# Fitting a minibinder to a DUF3291 protein, side chain by side chain

How do you cover a patch of protein that is both greasy and charged? One site on a DUF3291 domain-containing protein from Alicyclobacillus mixes tyrosine rings and proline with acidic and basic side chains. Nonpolar surfaces favor being buried, while charged groups give up water reluctantly, and a binder has to accommodate both.

The target sequence: MGYRLGVYTVGFISEQSPLLANHHQFIRETLLAKVQEESGLLRVAMPAGYRPTTPDIPVESGFLTYTMTVWRDLESVFHFTYKTHLHRRAMRELPDAYEKMPNGRAVYDVLWWFDDDAYPDDERAIVDEGARRMDYLIQEGPSPYAFDMKHPYDVHGLQADFRKLRDYA

The starting binder, a 71-residue minibinder: MRPEVKERIEKTIKELKGKNMFDSPSWPLKVFKHLRKNKGFTKKEAHMVVIYYDLKAKGMDPEVMSAYLNQ

Co-folded model of the target and the binder:
């Protein structure tokens, strides 16, 4: 029995983007393909037609998009983010599709640890928990309750070394 | 965890329960802001209360499950 890492991301896709019509489904299918690989990605919770609460950030325009994924550990998330060819291509090609975020990035991200035994089967409930963790992170800053990739916390609530994770995962 | 820190956290939680501060799904943010604005807690102290209660509410032992609380 163990803990799993939830990862929730939010961005706003531009109304002018040619990707708008299929973006959610395209991302979901791409991530589901990764579950079949030994990547450490365990679950994808992106139910069709479901719209989570918009985070309390100043965004002038764009269409809310999100991902909700469950991972084995921090190392798997960092490896996917910084080391895989697929993610590197996405980072080159997708930023133009997204509205500019106040943090200077294409998305906001929040991570948190949860007990695998307490993990709900309801994908909408999982997404809603991600939205609540995002609100907490944005308003109150990183902690073991809710953190981002730049301020990682391990499963025991101790700060992890961002540079070591980025460089050696 | 230091006994005096644990005692303060548990006393704080009892007071917050008396004010129904945990009743809504947004309780973590509401509690954090209340402790910071009205009770003079530091950010770390307010986070500790939120983390402690979240773990206890889920049937977990906060002192075993969170090294953050034992720093």
């Amino acid at each position: 029995m163990g803990y799993r890492l939830g990862v929730y991301t939010v961005g706003f896709i531009s109304e002018q983007s040619p990707l708008l019509a299929n973006h959610h489904q395209f991302i979901r299918e791409t991530l589901l393909a990764k579950v079949q690989e030994e990547s450490g990605l365990l679950r994808v919770a992106m139910p069709a037609g479901y719209r989570p609460t918009t985070p309390d950030i100043p965004v002038e325009s764009g269409f809310l998009t999100y991902t909700m994924t469950v991972w084995r550990d921090l190392e798997s998330v960092f490896h996917f983010t910084y080391k895989t060819h697929l993610h590197r291509r996405a980072m080159r090609e997708l930023p133009d599709a997204y509205e500019k975020m106040p943090n200077g990035r294409a998305v906001y991200d929040v991570l948190w640890w949860f007990d695998d035994d307490a993990y709900p089967d309801d994908e909408r409930a999982i997404v809603d928990e991600g939205a609540r963790r995002m609100d907490y992170l944005i308003q109150e800053g990183p902690s073991p309750y809710a953190f981002d990739m730049k301020h990682p916390y391990d499963v025991h609530g101790l700060q992890a070394d961002f540079r070591k994770l980025r460089d050696y995962a | 965890m230091r006994p005096e820190v644990k005692e303060r956290i548990e006393k704080t939680i009892k007071e917050l329960k008396g004010k129904n501060m945990f009743d809504s799904p947004s309780w973590p943010l509401k509690v954090f802001k209340h402790l910071r604005k009205n009770k003079g807690f530091t950010k770390k102290e307010a986070h500790m209360v939120v983390i402690y209660y979240d773990l206890k509410a889920k049937g977990m032992d906060p002192e075993v499950m969170s090294a953050y609380l034992n720093q």

In the starting model, the binder's second and third helices lay against the target's helical residues Y136 and E140 and its loop residues P144 and Y145. A binder loop and the fourth helix reached toward the target's Y3, D115 and H156 to L158.

Each variant was compared with the parent sequence, meaning the best design up to that point. All structures and outcomes here are computed predictions, and none was measured in an experiment.

## 1. I51P

The first variant carried I51P and was predicted to bind more weakly than the parent sequence. In the binder's third helix, I51 had rested against the target's P144 and Y145. With proline there, no reliable binding arrangement emerged. Proline lacks the backbone NH that a helix uses for hydrogen bonding, so it probably disturbed the helix as well as removing a useful nonpolar side chain.

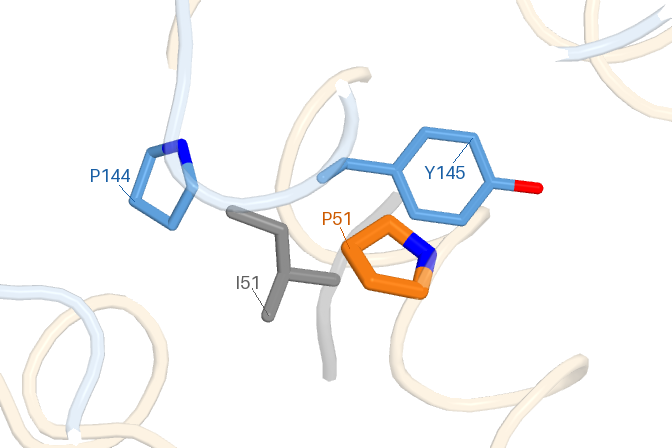
I51P beside the target's P144 and Y145, with the old side chain in gray, the new one in orange and target residues in blue. In every panel, a dashed line is a polar contact in that particular model; the discussion ignores those that don't recur across predictions.

## 2. L29V and I51F

Together, L29V and I51F were predicted to make a better binder. In the second helix, L29 had touched the target's Q139 and E140, whereas the shorter valine sat against D135, Y136 and Q139. F51 kept isoleucine's partners, P144 and Y145, and offered them an aromatic face, which often suits proline and tyrosine rings.

Elsewhere, the binder's H47 gained a hydrogen bond to the backbone of target E140. Less favorably, binder D54 came near the similarly charged target E129, and binder Q71 lost contact with target L158. Neither mutation could be credited alone, and both entered the parent sequence.

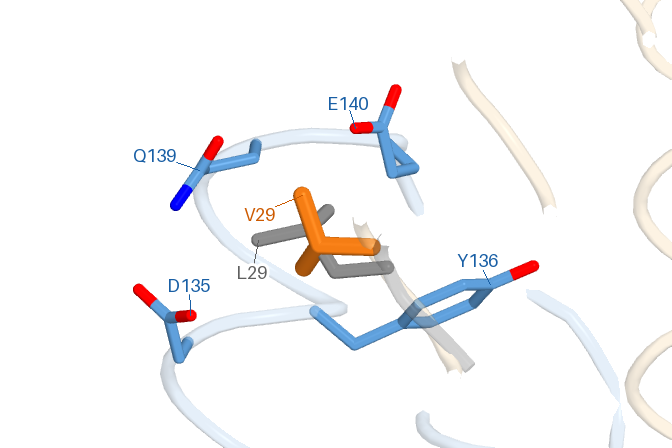
L29V with the target's D135, Y136, Q139 and E140.

## 3. W27F

W27F sharply weakened predicted binding. The binder's W27, in the second helix, had made no consistent contact with the target, yet the phenylalanine variant could not be docked with confidence. Interface contacts did not explain this. The larger tryptophan may have supported the binder's own fold, positioning neighbors such as P28 and V29.

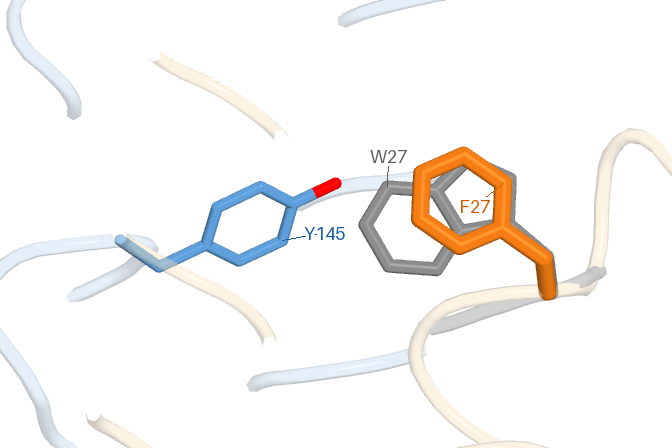
W27F with the target's Y145.

## 4. M48K

The variant with M48K was predicted to bind more strongly than its parent. Position 48, in the binder's third helix, had no lasting contact with the target as either methionine or lysine, so no direct interaction accounted for the gain. Lysine is comfortable in helices and in water, and its positive charge might complement this site's acidic residues from a distance, but that remains a guess. M48K was carried forward.

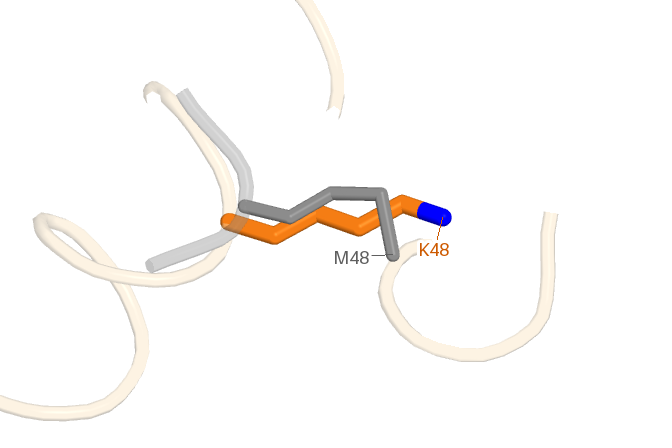
M48K, with no target residue near enough to be drawn.

## 5. K33S and M60Y

Compared with the parent sequence, K33S plus M60Y gave a much poorer binder in the prediction. K33, in the binder's second helix, had formed a salt bridge with the target's E140, and the loop residue M60 had lain against the target's Y3 and D115. The variant found no convincing position on the target. Serine is too short and lacks the charge to replace lysine, while a rigid tyrosine might fit badly where flexible methionine had been. Either could have been responsible, and both were dropped.

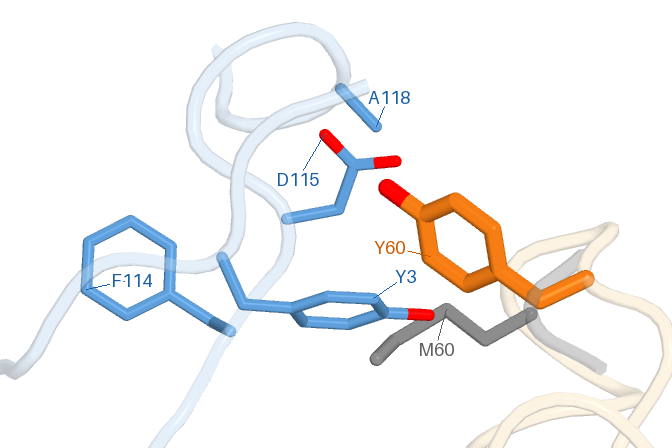
M60Y with the target's Y3, F114, D115 and A118.

## 6. V50P

V50P greatly reduced modelled binding. The binder's V50 had nestled against the target's Y136 and Y145, a natural setting for a small hydrophobic side chain. After the mutation, the model could not settle on a complex. As at position 51, proline likely distorted the third helix, which supplied much of the interface.

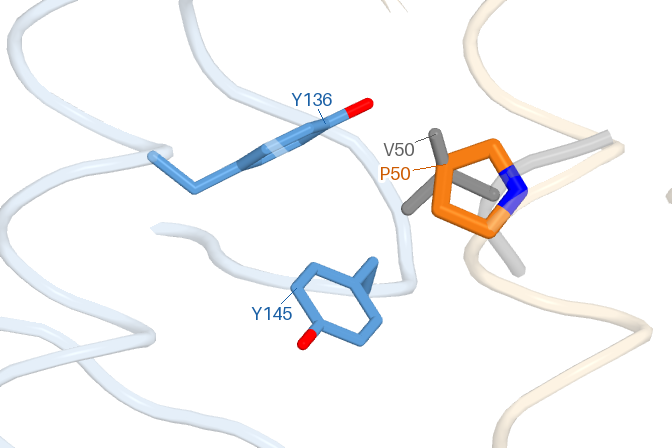
V50P with the target's Y136 and Y145.

## 7. Y68F

With Y68F, the binder was expected to hold the target far more weakly. In the fourth helix, Y68 had leaned on the target's P144 and G157, and F68 did the same. The mutation removed only a hydroxyl group, and the contacts left the size of the loss unexplained. The hydroxyl may have mattered to the binder's own structure or to how the ring met water.

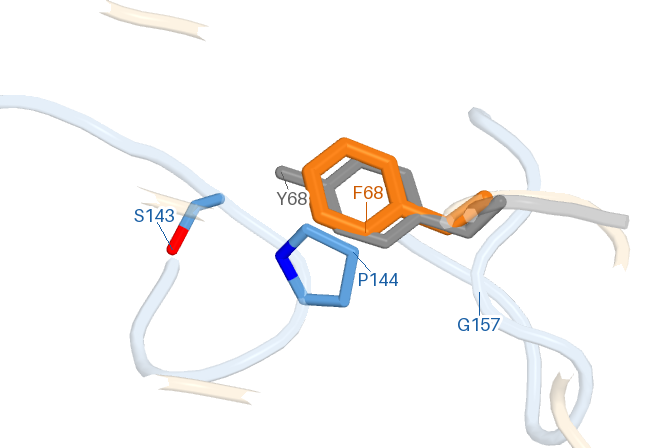
Y68F with the target's S143, P144 and G157.

## 8. H47Y

H47Y was predicted to leave the binder much worse than its parent. From the third helix, H47 had hydrogen-bonded to the target's Y136 and to the backbone of E140, while fitting against both residues and S143. Tyrosine yielded no trustworthy bound structure. Histidine carries its bonding nitrogens within a compact ring, whereas tyrosine holds its hydroxyl farther out, so the replacement probably could not reproduce that geometry.

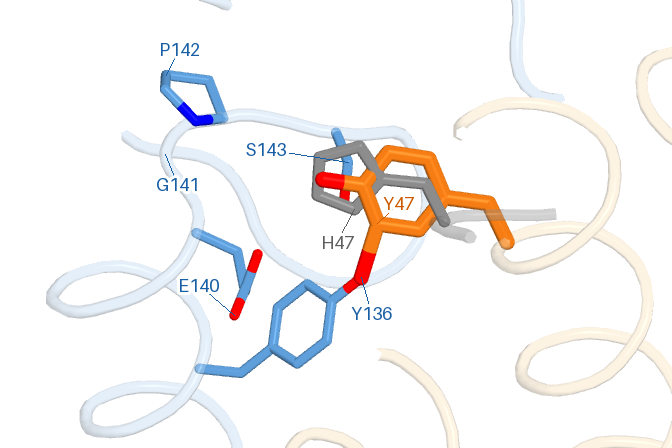
H47Y with the target's Y136, E140, G141, P142 and S143.

## 9. V29Y

Introducing V29Y weakened computed binding by a wide margin. The binder's V29 had tucked against D135, Y136 and Q139 on the target helix, and with tyrosine the binder's placement became uncertain. A large ring plausibly needed more room than these closely approaching helices allowed.

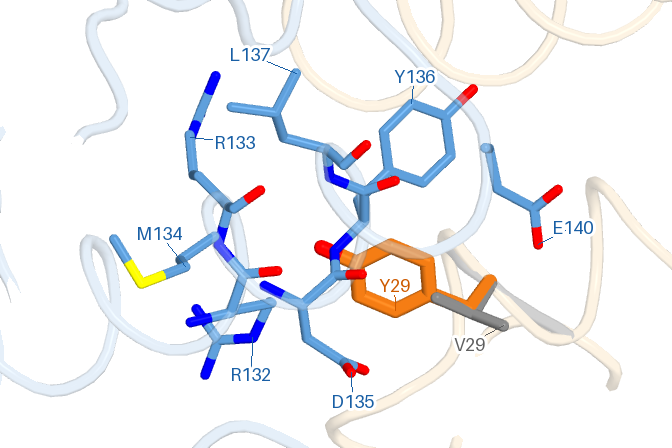
V29Y, with the variant laid onto the earlier design's pose, near the target's R132 to L137 and E140.

## 10. M60I and Y68D

The variant combining M60I and Y68D was predicted to bind far less tightly than the parent sequence. The binder shifted on the target. I60 touched the target's H156 and G157 in place of methionine's partners, Y3 and D115. D68 gave up tyrosine's contacts with P144 and G157 and ended up near the target's E140, pairing negative with negative.

The binder also lost K33's salt bridge to E140, H47's bond to the E140 backbone and M65's contact with H156. Trading a ring for an acid was a plausible cause, although the branched isoleucine could also have contributed.

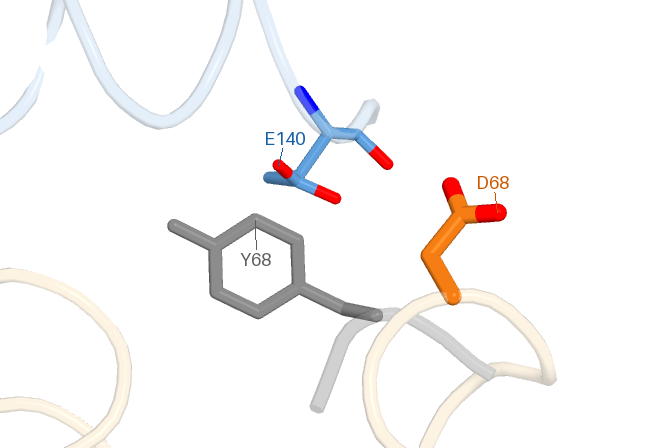
Y68D near the target's E140, with the old binder laid onto the new pose.

## 11. V29L and Y68F

Set against the parent, V29L with Y68F was predicted to produce a poorer binder. Leucine kept valine's target contacts and also reached E140, while F68 stayed on the target's P144 and G157. Binder V64 picked up a contact with target Y3, but binder P28 lost target R132, and the salt bridge between binder K33 and target E140 disappeared.

Leucine might have encroached on that charge pair. Still, the decline was milder than with Y68F alone, so this variant did not show that leucine itself was harmful.

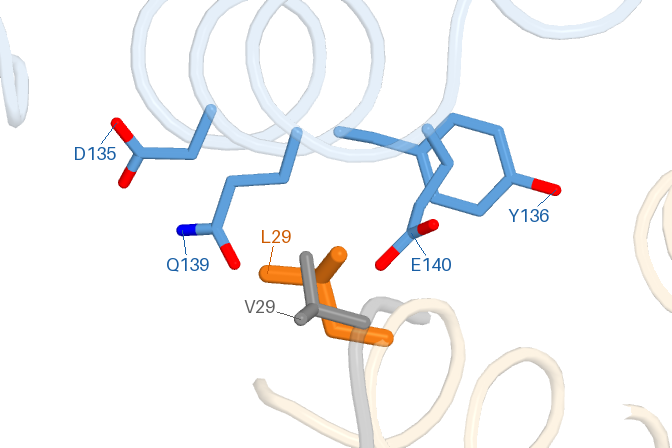
V29L with the target's D135, Y136, Q139 and E140.

## 12. P25T and F32M

P25T and F32M together lowered predicted affinity. The binder's loop residue P25 had made a backbone hydrogen bond to the target's R132, which T25 only grazed. In the second helix, M32 retained phenylalanine's contacts with the target's Y136 and E140.

The binder's K43 gained a hydrogen bond to the E140 backbone, but its P28 parted from R132 and its K33 lost the salt bridge to E140. Replacing a rigid proline and a flat ring with more flexible residues may have loosened this region, though their effects could not be separated.

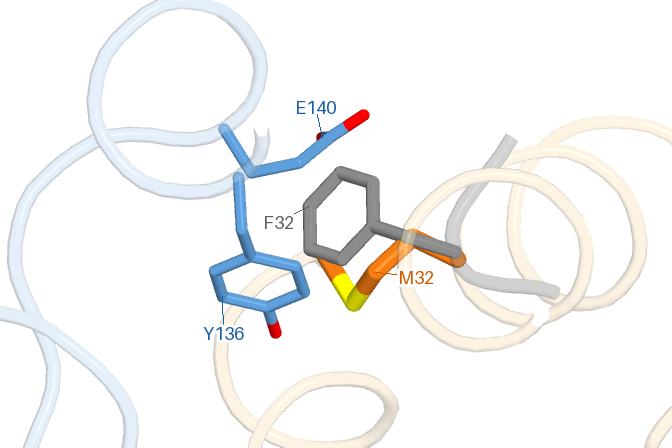
F32M with the target's Y136 and E140.

## 13. M60Q

The variant bearing M60Q was predicted to bind far more strongly than its parent. Methionine in this binder loop had simply rested against the target's Y3 and D115. Glutamine kept the D115 contact and formed a hydrogen bond with Y3.

Glutamine has roughly methionine's length and flexibility but ends in a polar amide, which likely suited a spot bordered by a hydroxyl and a carboxylate. Tyrosine and isoleucine, each tried only alongside another mutation, lacked that combination. M60Q joined the parent sequence.

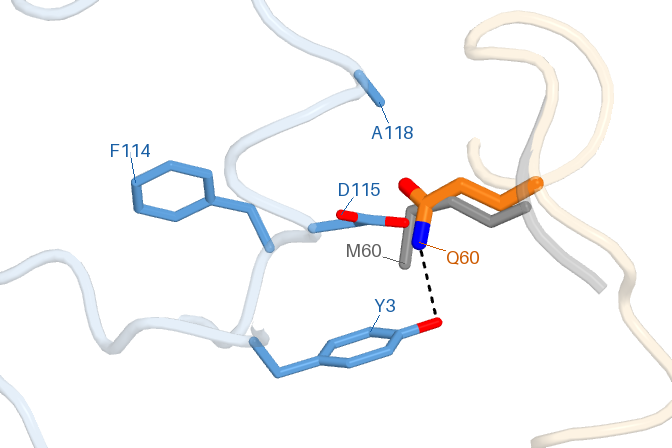
M60Q with the target's Y3, F114, D115 and A118.

## 14. F32M

On its own, F32M was predicted to make a far weaker binder than the updated parent. M32 again touched the target's Y136 and E140, and binder K33 again lost its salt bridge to E140. Because that loss accompanied both variants containing F32M, the phenylalanine ring may have helped hold the neighboring charge pair in place.

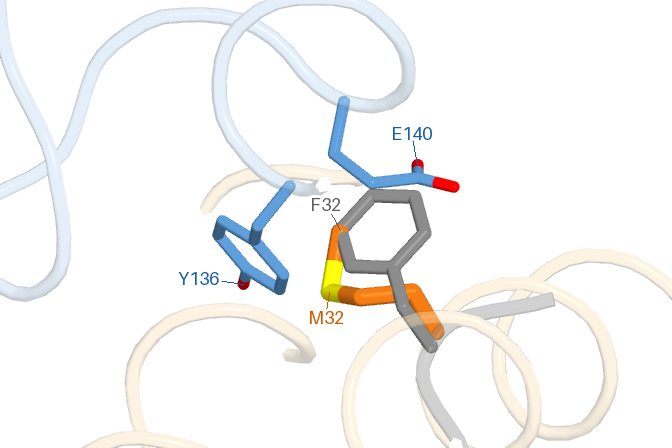
F32M beside the target's Y136 and E140.

## 15. Y68Q

Y68Q cut predicted binding severely. The binder's tyrosine had covered the target's P144 and G157, and with glutamine no dependable complex was found. Phenylalanine had kept the ring without the hydroxyl, while glutamine offered polarity without the ring. Both fared badly, suggesting that this position needed both features.

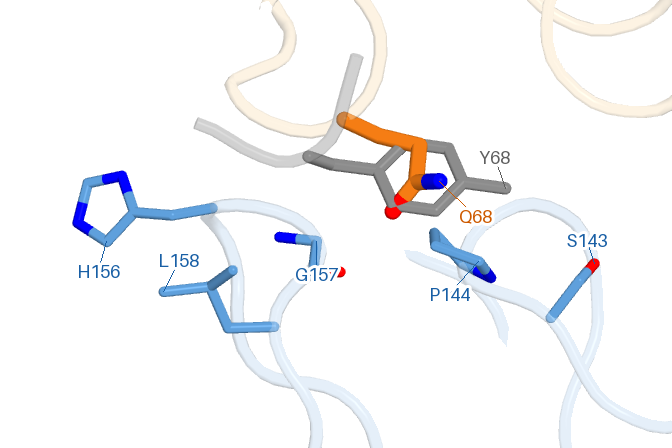
Y68Q with the target's S143, P144, H156, G157 and L158.

## 16. V29L and Y68F

Applied to the parent containing Q60, V29L and Y68F gave a binder expected to bind much more weakly. As before, L29 extended to the target's E140 and F68 remained on P144 and G157. Binder K33 exchanged its E140 salt bridge for a hydrogen bond to Q139, binder K58 lost its salt bridge to E129, and Q60 packed against Y3 while leaving D115. The lost charge pairs may have contributed, and Y68F had already been costly alone. The parent sequence was retained.

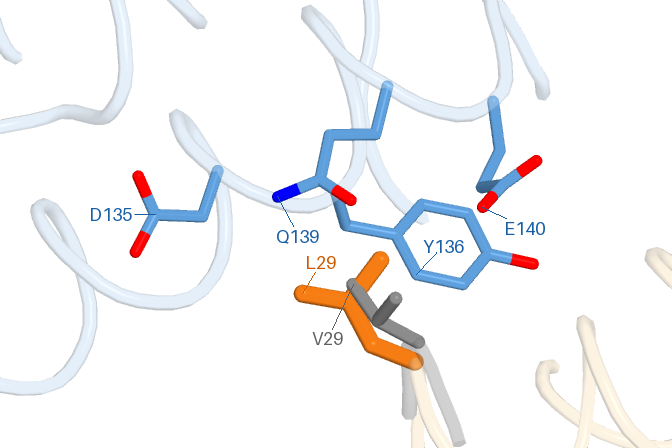
V29L beside the target's D135, Y136, Q139 and E140.

## What this target wants from a binder

The best design was variant 13, carrying L29V, M48K, I51F and M60Q. It was predicted to bind far better than the starting binder, with a confidently modelled interface.

Its sequence: MRPEVKERIEKTIKELKGKNMFDSPSWPVKVFKHLRKNKGFTKKEAHKVVFYYDLKAKGQDPEVMSAYLNQ

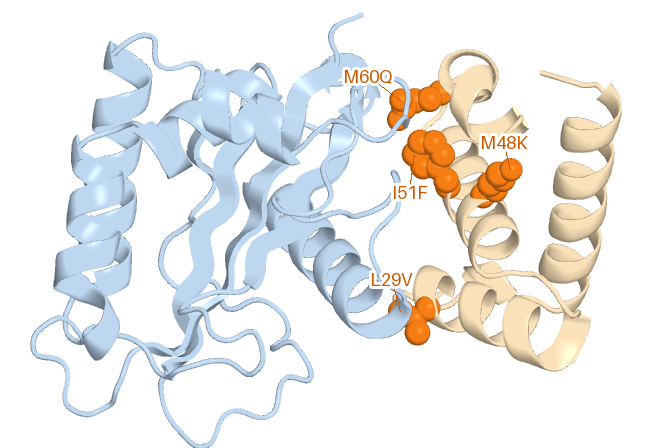
The final complex, with the target in pale blue, the binder in pale orange and side chains that differ from the start as orange spheres.

The predictions favored a nonpolar center, with binder P28, V29, F32, V50 and F51 gathered around the target's Y136, P144 and Y145. That meant a compact side chain at 29 and a ring at 32. Phenylalanine also appeared to suit 51, although it was introduced only together with V29.

Around this center, they favored specific partners: histidine at 47 for the target's Y136 and E140 backbone, lysine at 33 for E140, glutamine at 60 for Y3, and tyrosine at 68 against P144 and G157. Binder D54 and K58 paired with the target's R133 and E129, respectively, though each also sat near a like charge and neither was varied. Without steady target contact, tryptophan at 27 and lysine at 48 were still preferred.

The predictions argued against proline in the third helix, tyrosine at 29 or 47, and every tested replacement of Y68. They also called for caution around the salt bridge from binder K33 to target E140, whose loss repeatedly accompanied weaker modelled binding.